# Side-chain preferences of a nanobody directed at a DUF3088 family protein

The target is a DUF3088 family protein from Gammaproteobacteria. The site considered here consists mostly of loops, which a nanobody (VHH) approaches with its framework and its third complementarity-determining region, CDR3. All structures and binding outcomes below are computed predictions, and none is measured experimentally.

Target sequence: MPKPQLFLLTPGYGESENQFCPDCALVEGFFVYQPALKAMVDFHYIAFTRPRAPLVQLLGEALQNSPALVFPEGIYPEGVPVADSGRAYLNDGRAICTWLGNQAKGLIPS

Starting nanobody sequence: QVQLVESGGGLVQAGGSLRLSCAASGFTVSTNRVGWYRQAPGKQRELVAAILPDDSLKYADFVEGRFTISRGNAKNTVYLQMNSLSVEDTAVYYCATWRRIGRGGYILYWGQGTQVTVSS

A model of the two together, with the target as the first chain:
Amino acid sequence: MPKPQLFLLTPGYGESENQFCPDCALVEGFFVYQPALKAMVDFHYIAFTRPRAPLVQLLGEALQNSPALVFPEGIYPEGVPVADSGRAYLNDGRAICTWLGNQAKGLIPS
Amino acid sequence: QVQLVESGGGLVQAGGSLRLSCAASGFTVSTNRVGWYRQAPGKQRELVAAILPDDSLKYADFVEGRFTISRGNAKNTVYLQMNSLSVEDTAVYYCATWRRIGRGGYILYWGQGTQVTVSS
């Protein structure tokens, strides 16, 4: 069974190469606390600069916010929005961690 | 207010047929995308079939020609005819309509579901 694809911004962007995405860091921290849960997803690190081609390909030009968790084709978890492309997704770090933690019966953010 | 009420589920032997109905209120089935989804125990909800306002049809690969989605516009109802049922088709079947949320996406509004149980 294919896994959801997790997209995170590679840290070290910006003019001085010293910025990171705080919402992505929340997701990274979730996996630091629960390393076994890394097996639930396929990790993809992408550049900050738009267009973010992997997300455009999967979700369309309007849905490039990161982090993003993209569910396999034909899978529609309850309460999860769907892109115009037809792919279910989450693009909020807290929502991503909450969904993964609930699926695993593990920790979730407060 | 959007409501979807599924009916027609039940117990059927493998190889049998069932016809599901989804009575809609609060929107018009002829001008909205409506679909059938299913959820087996321990699994995520998955698309079975959808019908779009332009009468385009979409089916999941596992349907393999066994199911037909249609709509009765006079009754504001969407149907799923399910033939050649197997045990793997056992699930709660949900009707859903797609509602826009901002640019690029939508959320599904669900009915209560109807149980389909296929016995061997």
């Amino acid at each position: 069974m294919p896994k959801p694809q997790l997209f995170l911004l590679t840290p070290g962007y910006g003019e001085s190469e010293n910025q990171f995405c705080p919402d992505c860091a929340l997701v990274e921290g979730f996996f630091v606390y629960q390393p076994a849960l890394k097996a639930m997803v396929d990790f993809h690190y992408i550049a900050f600069t738009r267009p973010r081609a992997p997300l455009v390909q999967l979700l369309g030009e309007a849905l490039q916010n990161s982090p993003a968790l993209v569910f396999p084709e034909g899978i529609y978890p309850e309460g999860v929005p769907v892109a115009d492309s037809g792919r279910a997704y989450l693009n909020d770090g807290r929502a991503i961690c909450t969904w993964l933690g609930n699926q695993a019966k593990g920790l979730i953010p407060s | 207010q959007v409501q979807l009420v599924e009916s027609g589920g039940g117990l059927v032997q493998a190889g049998g047929s069932l016809r599901l109905s989804c009575a809609a209120s609060g929107f018009t089935v002829s001008t909205n995308r409506v679909g059938w989804y299913r959820q087996a125990p321990g699994k995520q909800r998955e698309l079975v079939a959808a019908i779009l306002p332009d009468d385009s049809l979409k089916y999941a690969d596992f349907v393999e020609g066994r199911f037909t989605i249609s709509r009765g516009n006079a009754k504001n109802t969407v149907y799923l005819q399910m033939n050649s049922l197997s045990v793997e088709d056992t699930a709660v079947y949900y009707c859903a309509t797609w509602r826009r949320i901002g640019r690029g996406g939508y959320i599904l509004y669900w009915g209560q579901g109807t149980q389909v149980t296929v016995s061997s």

Numbering runs sequentially along each chain and follows no antibody scheme.

In the starting model, framework residues Y37 and L47 lie against target Y76, while the backbones of R45 and L47 hydrogen-bond to those of target Y76 and G74, respectively. R45 also forms a salt bridge with target E78, and binder Q44 rests on target I75 and hydrogen-bonds to target Q103. In CDR3, R100 pairs with the charge of target D84, Y106 meets target V82 through packing and a backbone hydrogen bond, and L108 touches target Y76 and V82.

Each candidate adds mutations to the running best, which is initially this starting design.

## 1. Candidate R100->H, G104->R, Y106->K

The predicted binding call for R100->H, G104->R and Y106->K is a large loss. These CDR3 mutations remove the arginine paired with target D84, enlarge a glycine at the interface edge, and replace the tyrosine on target V82 with a charged residue. The variant cannot be placed reliably on the target, and no single mutation can be blamed.

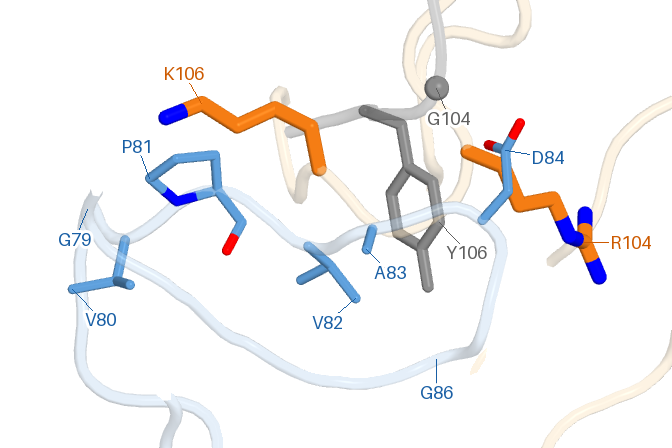
G104->R and Y106->K laid onto the earlier pose near target V82, A83 and D84, with old side chains gray, new ones orange and target residues blue. Here and below, any dashes link polar atoms that lie close in one sampled model; the text counts only contacts that most of the models share.

## 2. Candidate P53->S, Y106->R, L108->P

With P53->S, Y106->R and L108->P, predicted affinity is greatly diminished versus the running best. P53, in CDR2, has no stable contact with the target, whereas Y106 and L108 both cover target V82. Changing the two together may weaken that nonpolar contact, although no dependable complex emerges to confirm it.

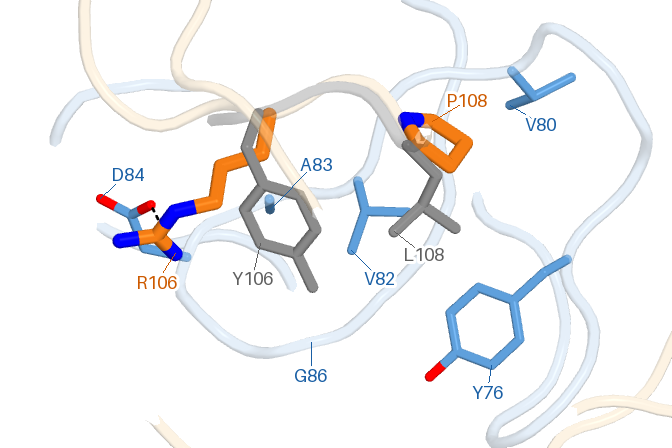
Y106->R and L108->P beside target Y76, V82 and D84.

## 3. Candidate G105->T

Modelled binding after G105->T is far better than that of the running best. The CDR3 glycine only grazes target V82, A83 and D84. Threonine nestles against target L63 and Y89 and hydrogen-bonds to both Y89 and the V82 backbone, suggesting that its methyl and hydroxyl groups suit this partly polar niche.

Binder W98 also settles onto target Y76, V82 and G86, while R100 loses its salt bridge to target D84. G105->T is carried forward.

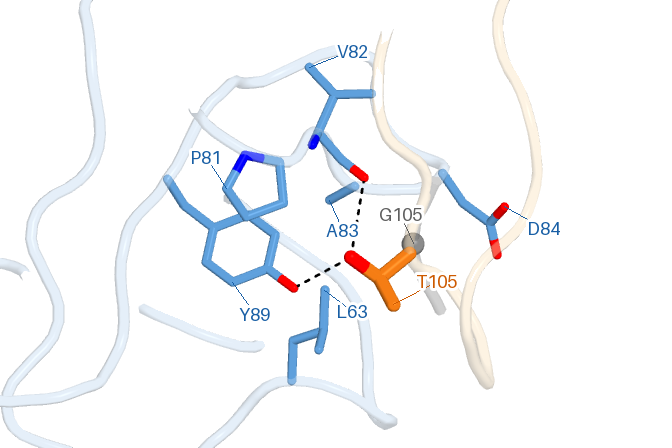
G105->T among target L63, V82 and Y89.

## 4. Candidate R103->L, G104->Y, T105->I

Next to the running best, the R103->L, G104->Y, T105->I variant is predicted to bind far worse. Before mutation, R103 leans on target A62 and G104 shares a backbone hydrogen bond with target D84. Isoleucine keeps the branching of T105 but lacks its hydroxyl. That is one plausible cost, though the variant's own contacts are unresolved.

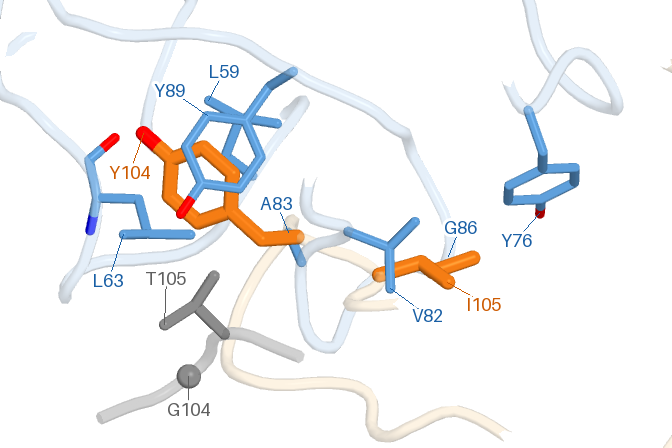
T105->I and G104->Y laid onto the earlier pose near target L63, V82 and Y89.

## 5. Candidate G104->Y, T105->L, Y106->F

The computed call for G104->Y, T105->L and Y106->F is a large loss of binding. In the running best, Y106 lies along target V82, A83 and D84 and hydrogen-bonds to D84. The mutations strip hydroxyls from positions 105 and 106 and put a ring in place of glycine. No credible pose results, and their effects cannot be separated here.

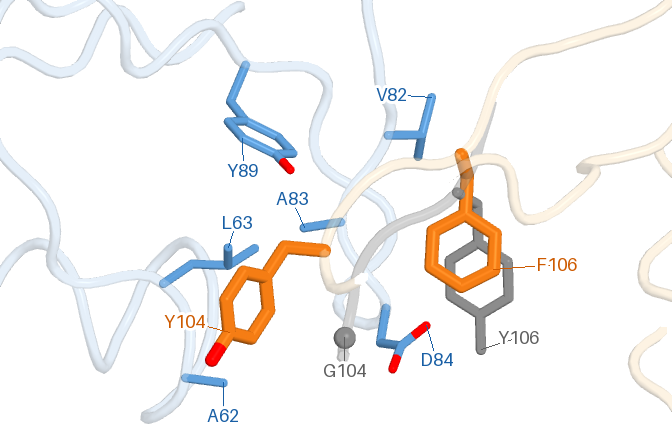
Y106->F and G104->Y beside target L63, V82 and D84.

## 6. Candidate T105->L

With T105->L alone, expected affinity falls far below that of the running best, and the binder has no well-defined placement. Leucine is bulkier and cannot reproduce threonine's side-chain hydrogen bonds to target Y89 and V82, so the niche probably needs more than hydrophobic filling. This mutation could by itself account for the preceding result.

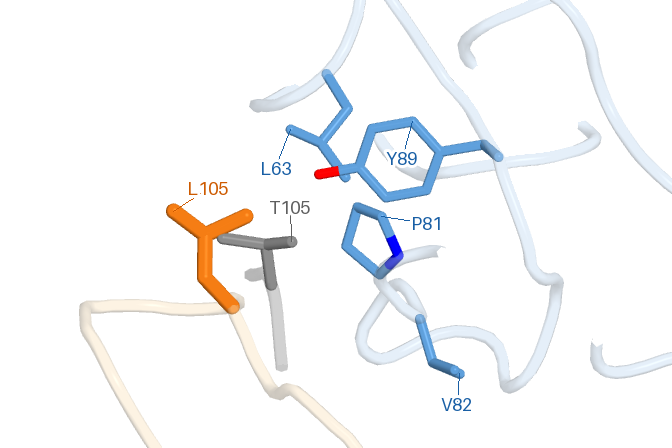
T105->L near target L63, P81, V82 and Y89.

## 7. Candidate G104->K

Predicted binding after G104->K is far worse than that of the running best. Lysine keeps the backbone hydrogen bond to target D84, adds a salt bridge to it, and touches target A62 and D84. However, binder R45, W98 and T105 lose their packing against target E78, Y76 and L63, respectively. Glycine may permit a loop shape that seats the rest of the interface, which a new charge pair does not make up for.

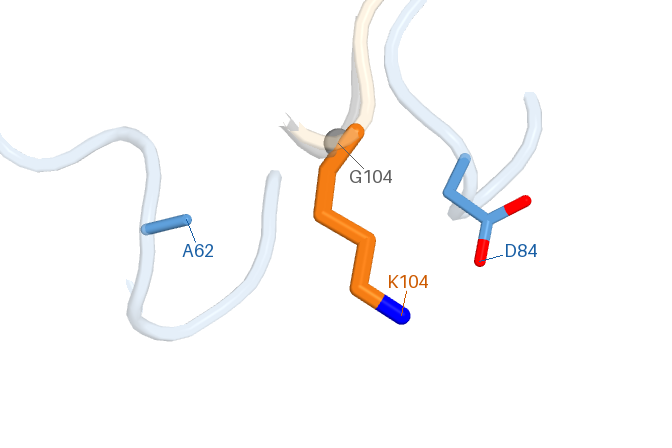
G104->K beside target A62 and D84.

## 8. Candidate W98->L, R103->K, L108->P

Compared with the running best, the W98->L, R103->K, L108->P variant is expected to bind worse. K103 preserves the contact with target A62. L98 and P108 still reach target V82, but neither reaches target Y76, and L98 also misses target G86. Binder Y106 loses its packing against target V82 and A83. Thinner coverage of this surface is a likely cause.

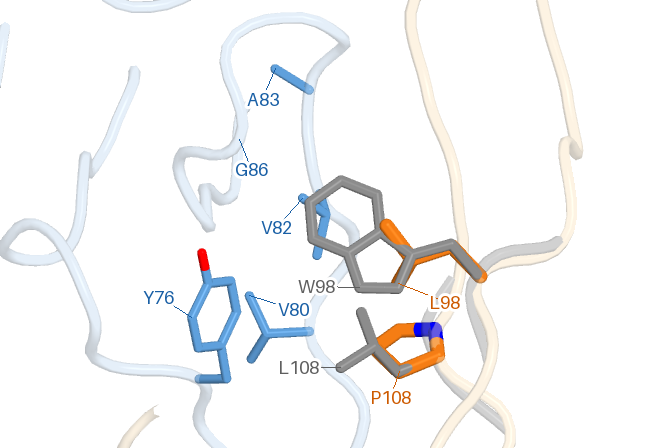
W98->L and L108->P near target Y76, V82 and G86.

## 9. Candidate W98->E, T105->M, L108->V

The modelled binding call for W98->E, T105->M and L108->V is a large loss. A carboxylate replaces the ring covering target Y76 and V82, the nearby leucine shortens, and methionine lacks the hydroxyl that engages target Y89. Each could contribute, but there is no trustworthy structure to distinguish among them.

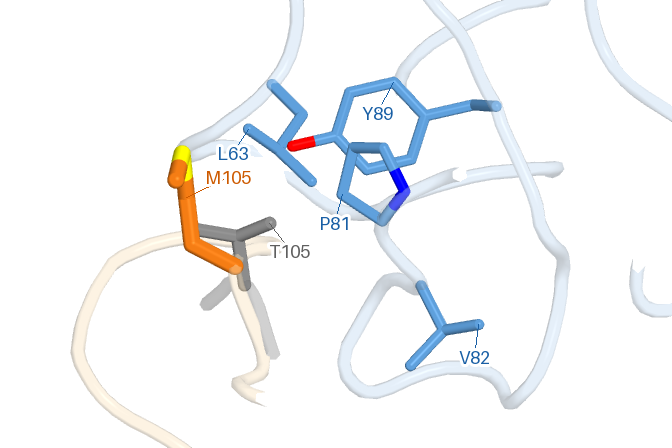
T105->M laid onto the earlier pose near target L63, V82 and Y89.

## 10. Candidate T105->W

With T105->W, computed affinity is sharply diminished versus the running best. Tryptophan still contacts target L63 and Y89 and extends to P81, but the hydrogen bonds to target Y89 and V82 disappear, as does the packing of binder Y106 against target A83. Extra surface appears to be a poor substitute for threonine's polar fit.

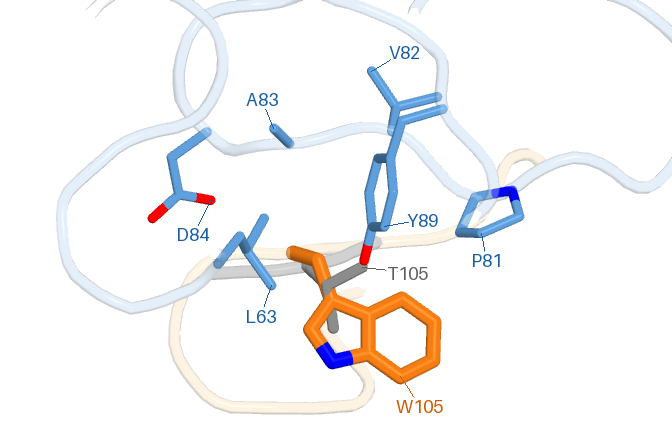
T105->W among target L63, P81 and Y89.

## 11. Candidate R33->Q, G104->F, Y106->T

Binding after R33->Q, G104->F and Y106->T is predicted to be far worse than that of the running best. R33, in CDR1, makes no lasting target contact, so suspicion falls on the loss of the flexible glycine and the tyrosine ring beside target D84. The pose is too uncertain to test this reading.

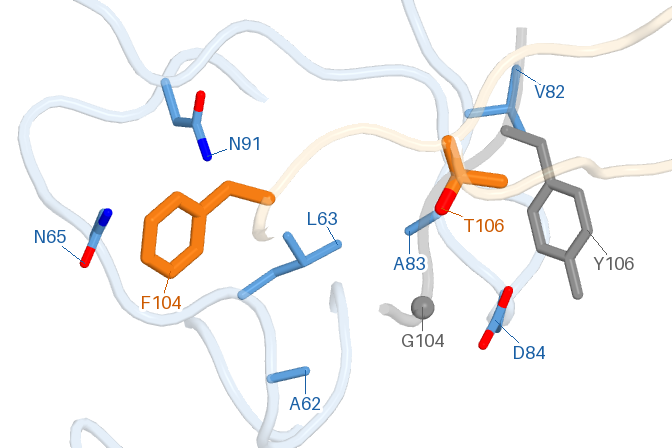
Y106->T and G104->F near target L63, V82 and D84.

## 12. Candidate W98->L

Next to the running best, the W98->L variant binds worse in the prediction. Leucine retains target V82 but gives up Y76 and G86, and binder Y106 again loses its packing against target V82 and A83. The broad indole ring seems both to span this patch and to support the neighbouring loop. This mutation alone reproduces much of candidate 8.

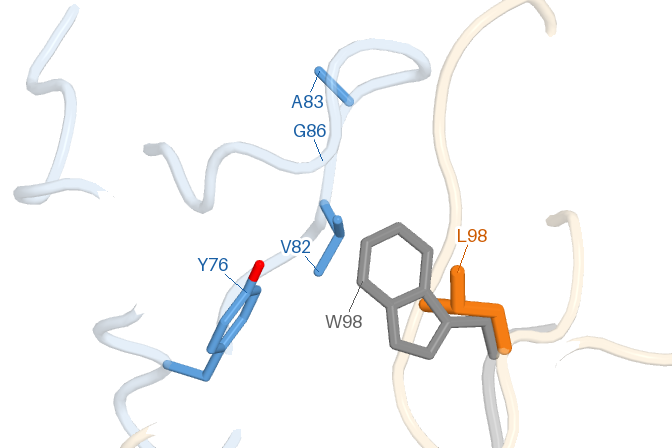
W98->L beside target Y76, V82 and G86.

## 13. Candidate Y106->V

The predicted binding call for Y106->V is a large loss. Valine keeps the backbone hydrogen bond and packing with target V82, but no longer engages A83 or D84. Binder W98 loses target Y76 and G86, and T105 loses target L63, although R100 regains its salt bridge to target D84. Position 106 may need a side chain long enough to reach that aspartate.

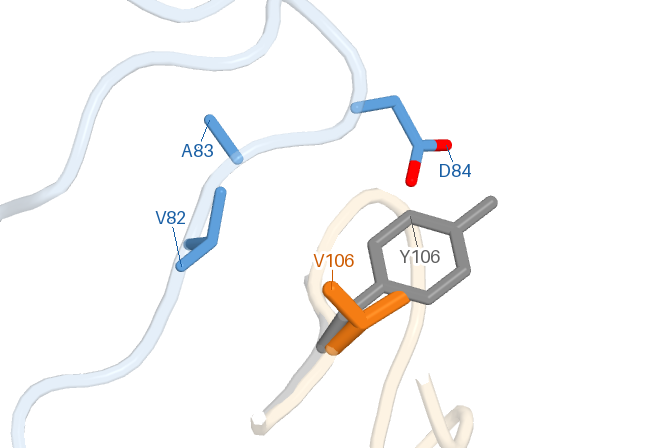
Y106->V alongside target V82, A83 and D84.

## 14. Candidate W98->S, R103->I, G104->E

With W98->S, R103->I and G104->E, modelled affinity drops far below that of the running best. Serine offers little of tryptophan's surface, isoleucine alters the residue facing target A62, and glutamate brings negative charge near target D84. Lost packing and repulsion are reasonable guesses, as no reliable complex is obtained.

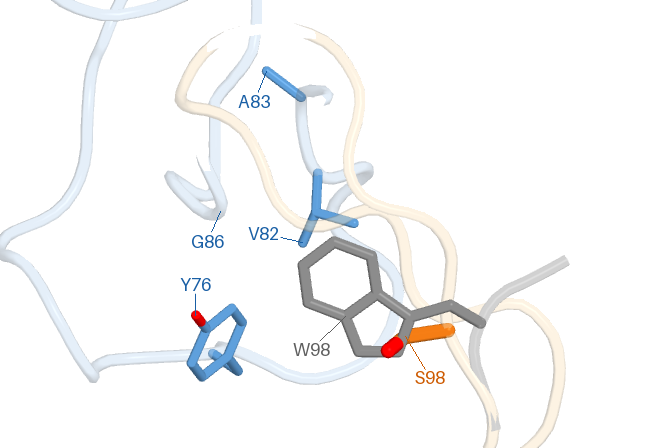
W98->S laid onto the earlier pose near target Y76, V82 and G86.

## 15. Candidate Y106->R, I107->Q, L108->P

Computed binding after Y106->R, I107->Q and L108->P is better than that of the running best. R106 keeps the backbone hydrogen bond to target V82 and forms a salt bridge with target D84, as R100 now does too. Q107 brushes target G79, V80 and P81, where isoleucine has no steady contact. P108 holds target V82 but loses Y76. Binder R45 stops packing against target E78, and T105 loses its hydrogen bond to target V82.

Charge pairing may outweigh these losses, although no mutation is isolated. Y106->R and L108->P also occur in candidate 2, with P53->S and without T105 or Q107, so their value appears to depend on context. All three mutations are carried forward.

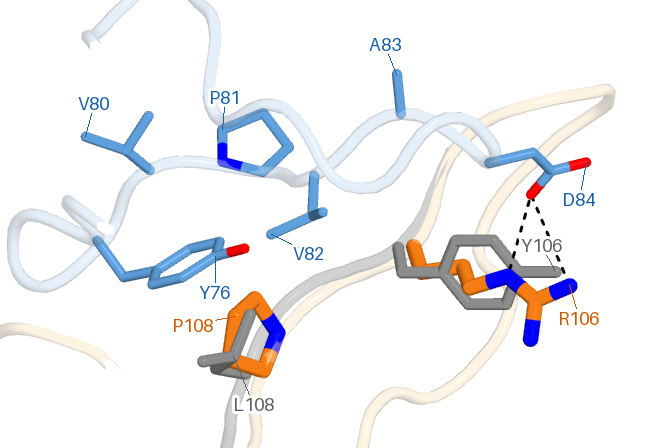
Y106->R and L108->P near target Y76, V82 and D84.

## 16. Candidate W98->F, Q107->R, P108->R

Against the running best, the W98->F, Q107->R, P108->R variant is predicted to bind far worse. The ring over target Y76, V82 and G86 shrinks, and two positive charges arrive beside the largely nonpolar stretch from target G79 to V82. Either change may be unfavorable, but the model gives no firm placement to inspect.

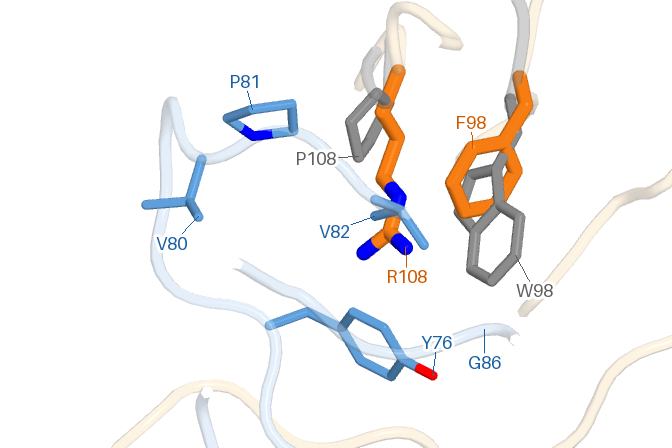
P108->R and W98->F laid onto the earlier pose near target Y76, V82 and G86.

## 17. Candidate T105->V, Q107->F

The expected effect of T105->V and Q107->F on binding is a large loss, with no convincing pose. Valine nearly matches threonine in shape but cannot hydrogen-bond to target Y89, which again points to the hydroxyl. A contribution from the new ring near target P81 cannot be excluded.

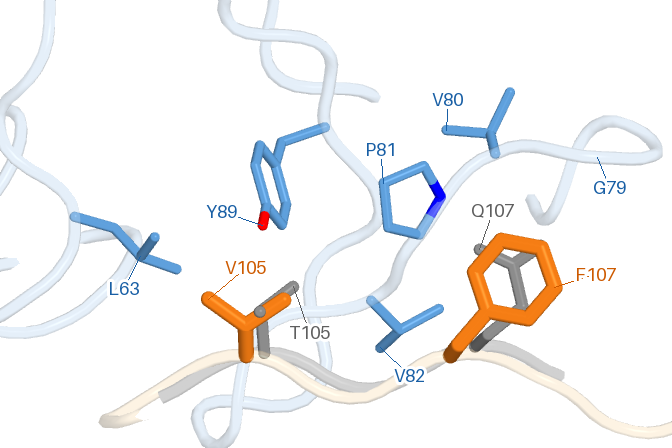
T105->V and Q107->F near target L63, P81 and Y89.

## 18. Candidate R103->K, R106->F

With R103->K and R106->F, predicted affinity improves over the running best. Lysine touches target A62 as arginine does. F106 exchanges the salt bridge with target D84 for packing against it and keeps the backbone bond to target V82. Binder T105 recovers its own hydrogen bond to that backbone, while Q44 loses contact with target P77.

The ring may seat the loop better, though the credit cannot be divided. Both mutations are carried forward; their earlier appearances, in candidates 8 and 5, accompany mutations that are harmful alone.

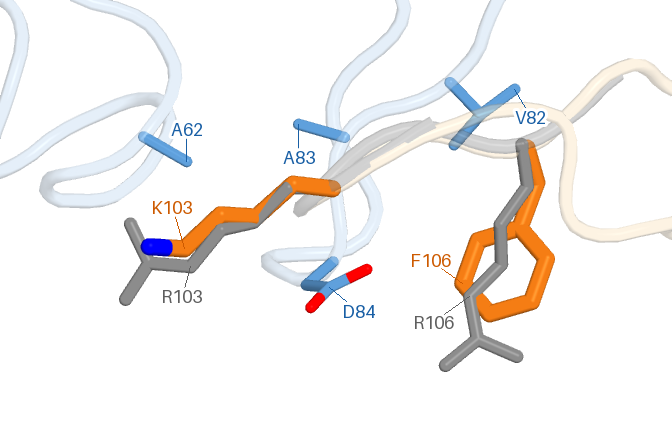
R106->F and R103->K beside target A62, V82 and D84.

## 19. Candidate G104->P, T105->L, Q107->M

Modelled binding after G104->P, T105->L and Q107->M is far worse than that of the running best. P104 keeps the backbone bond to target D84 and adds packing against A62, L63 and D84, while M107 lies along target G79, V80 and P81. Yet K103 leaves target A62, and L105 touches target L63 and Y89 without either of threonine's hydrogen bonds. In line with candidate 6, added nonpolar contact seems unable to replace them.

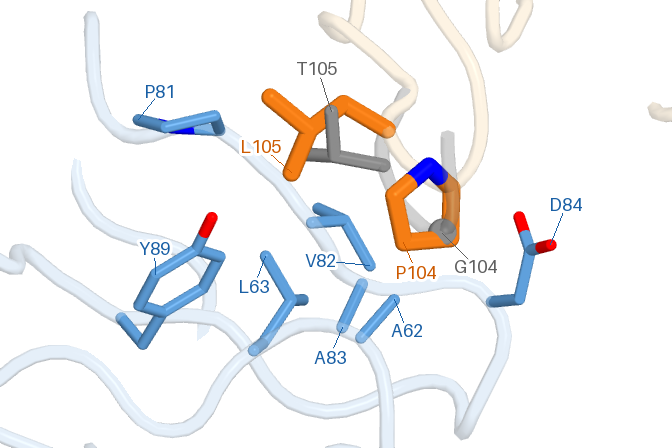
T105->L and G104->P among target A62, L63, D84 and Y89.

## The best design and what the target favors

The best design is candidate 18, which is predicted to bind far better than the start. It differs from the start by R103->K, G105->T, Y106->F, I107->Q and L108->P.

Final nanobody sequence: QVQLVESGGGLVQAGGSLRLSCAASGFTVSTNRVGWYRQAPGKQRELVAAILPDDSLKYADFVEGRFTISRGNAKNTVYLQMNSLSVEDTAVYYCATWRRIGKGTFQPYWGQGTQVTVSS

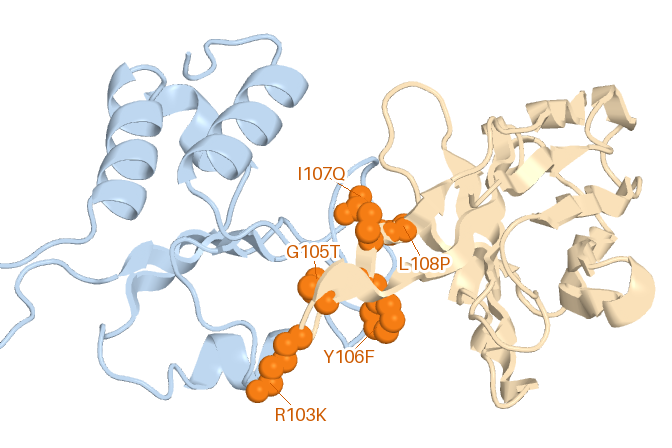
The final complex, with the target pale blue, the binder pale orange and side chains that differ from the start as orange spheres.

The predictions favor a binder that surrounds target Y76 with aromatic and nonpolar side chains. In the confidently modelled final interface, these are framework Y37, L47 and W110 together with CDR3 W98, flanked by the polar contacts of Q44 and R45. The framework positions are never varied, so their tolerance is unknown.

Within CDR3, the clearest preference is for threonine at 105, whose compact, hydroxyl-bearing side chain fits among target L63, Y89 and the V82 backbone. The predictions also favor tryptophan at 98 and glycine at 104. Position 106 pairs with the backbone of target V82 and does best with a side chain that reaches target D84, as phenylalanine, arginine and tyrosine can. Binder R100 supplies a salt bridge to that aspartate, though one improvement occurs despite its loss. Lysine or arginine at 103, glutamine at 107 and proline at 108 are accommodated, but none is tested alone.

The changes to avoid, on these predictions, are a side chain at 104, a purely hydrophobic residue at 105, a smaller residue at 98 and a short branched one at 106, even where the substitution offers a new contact of its own.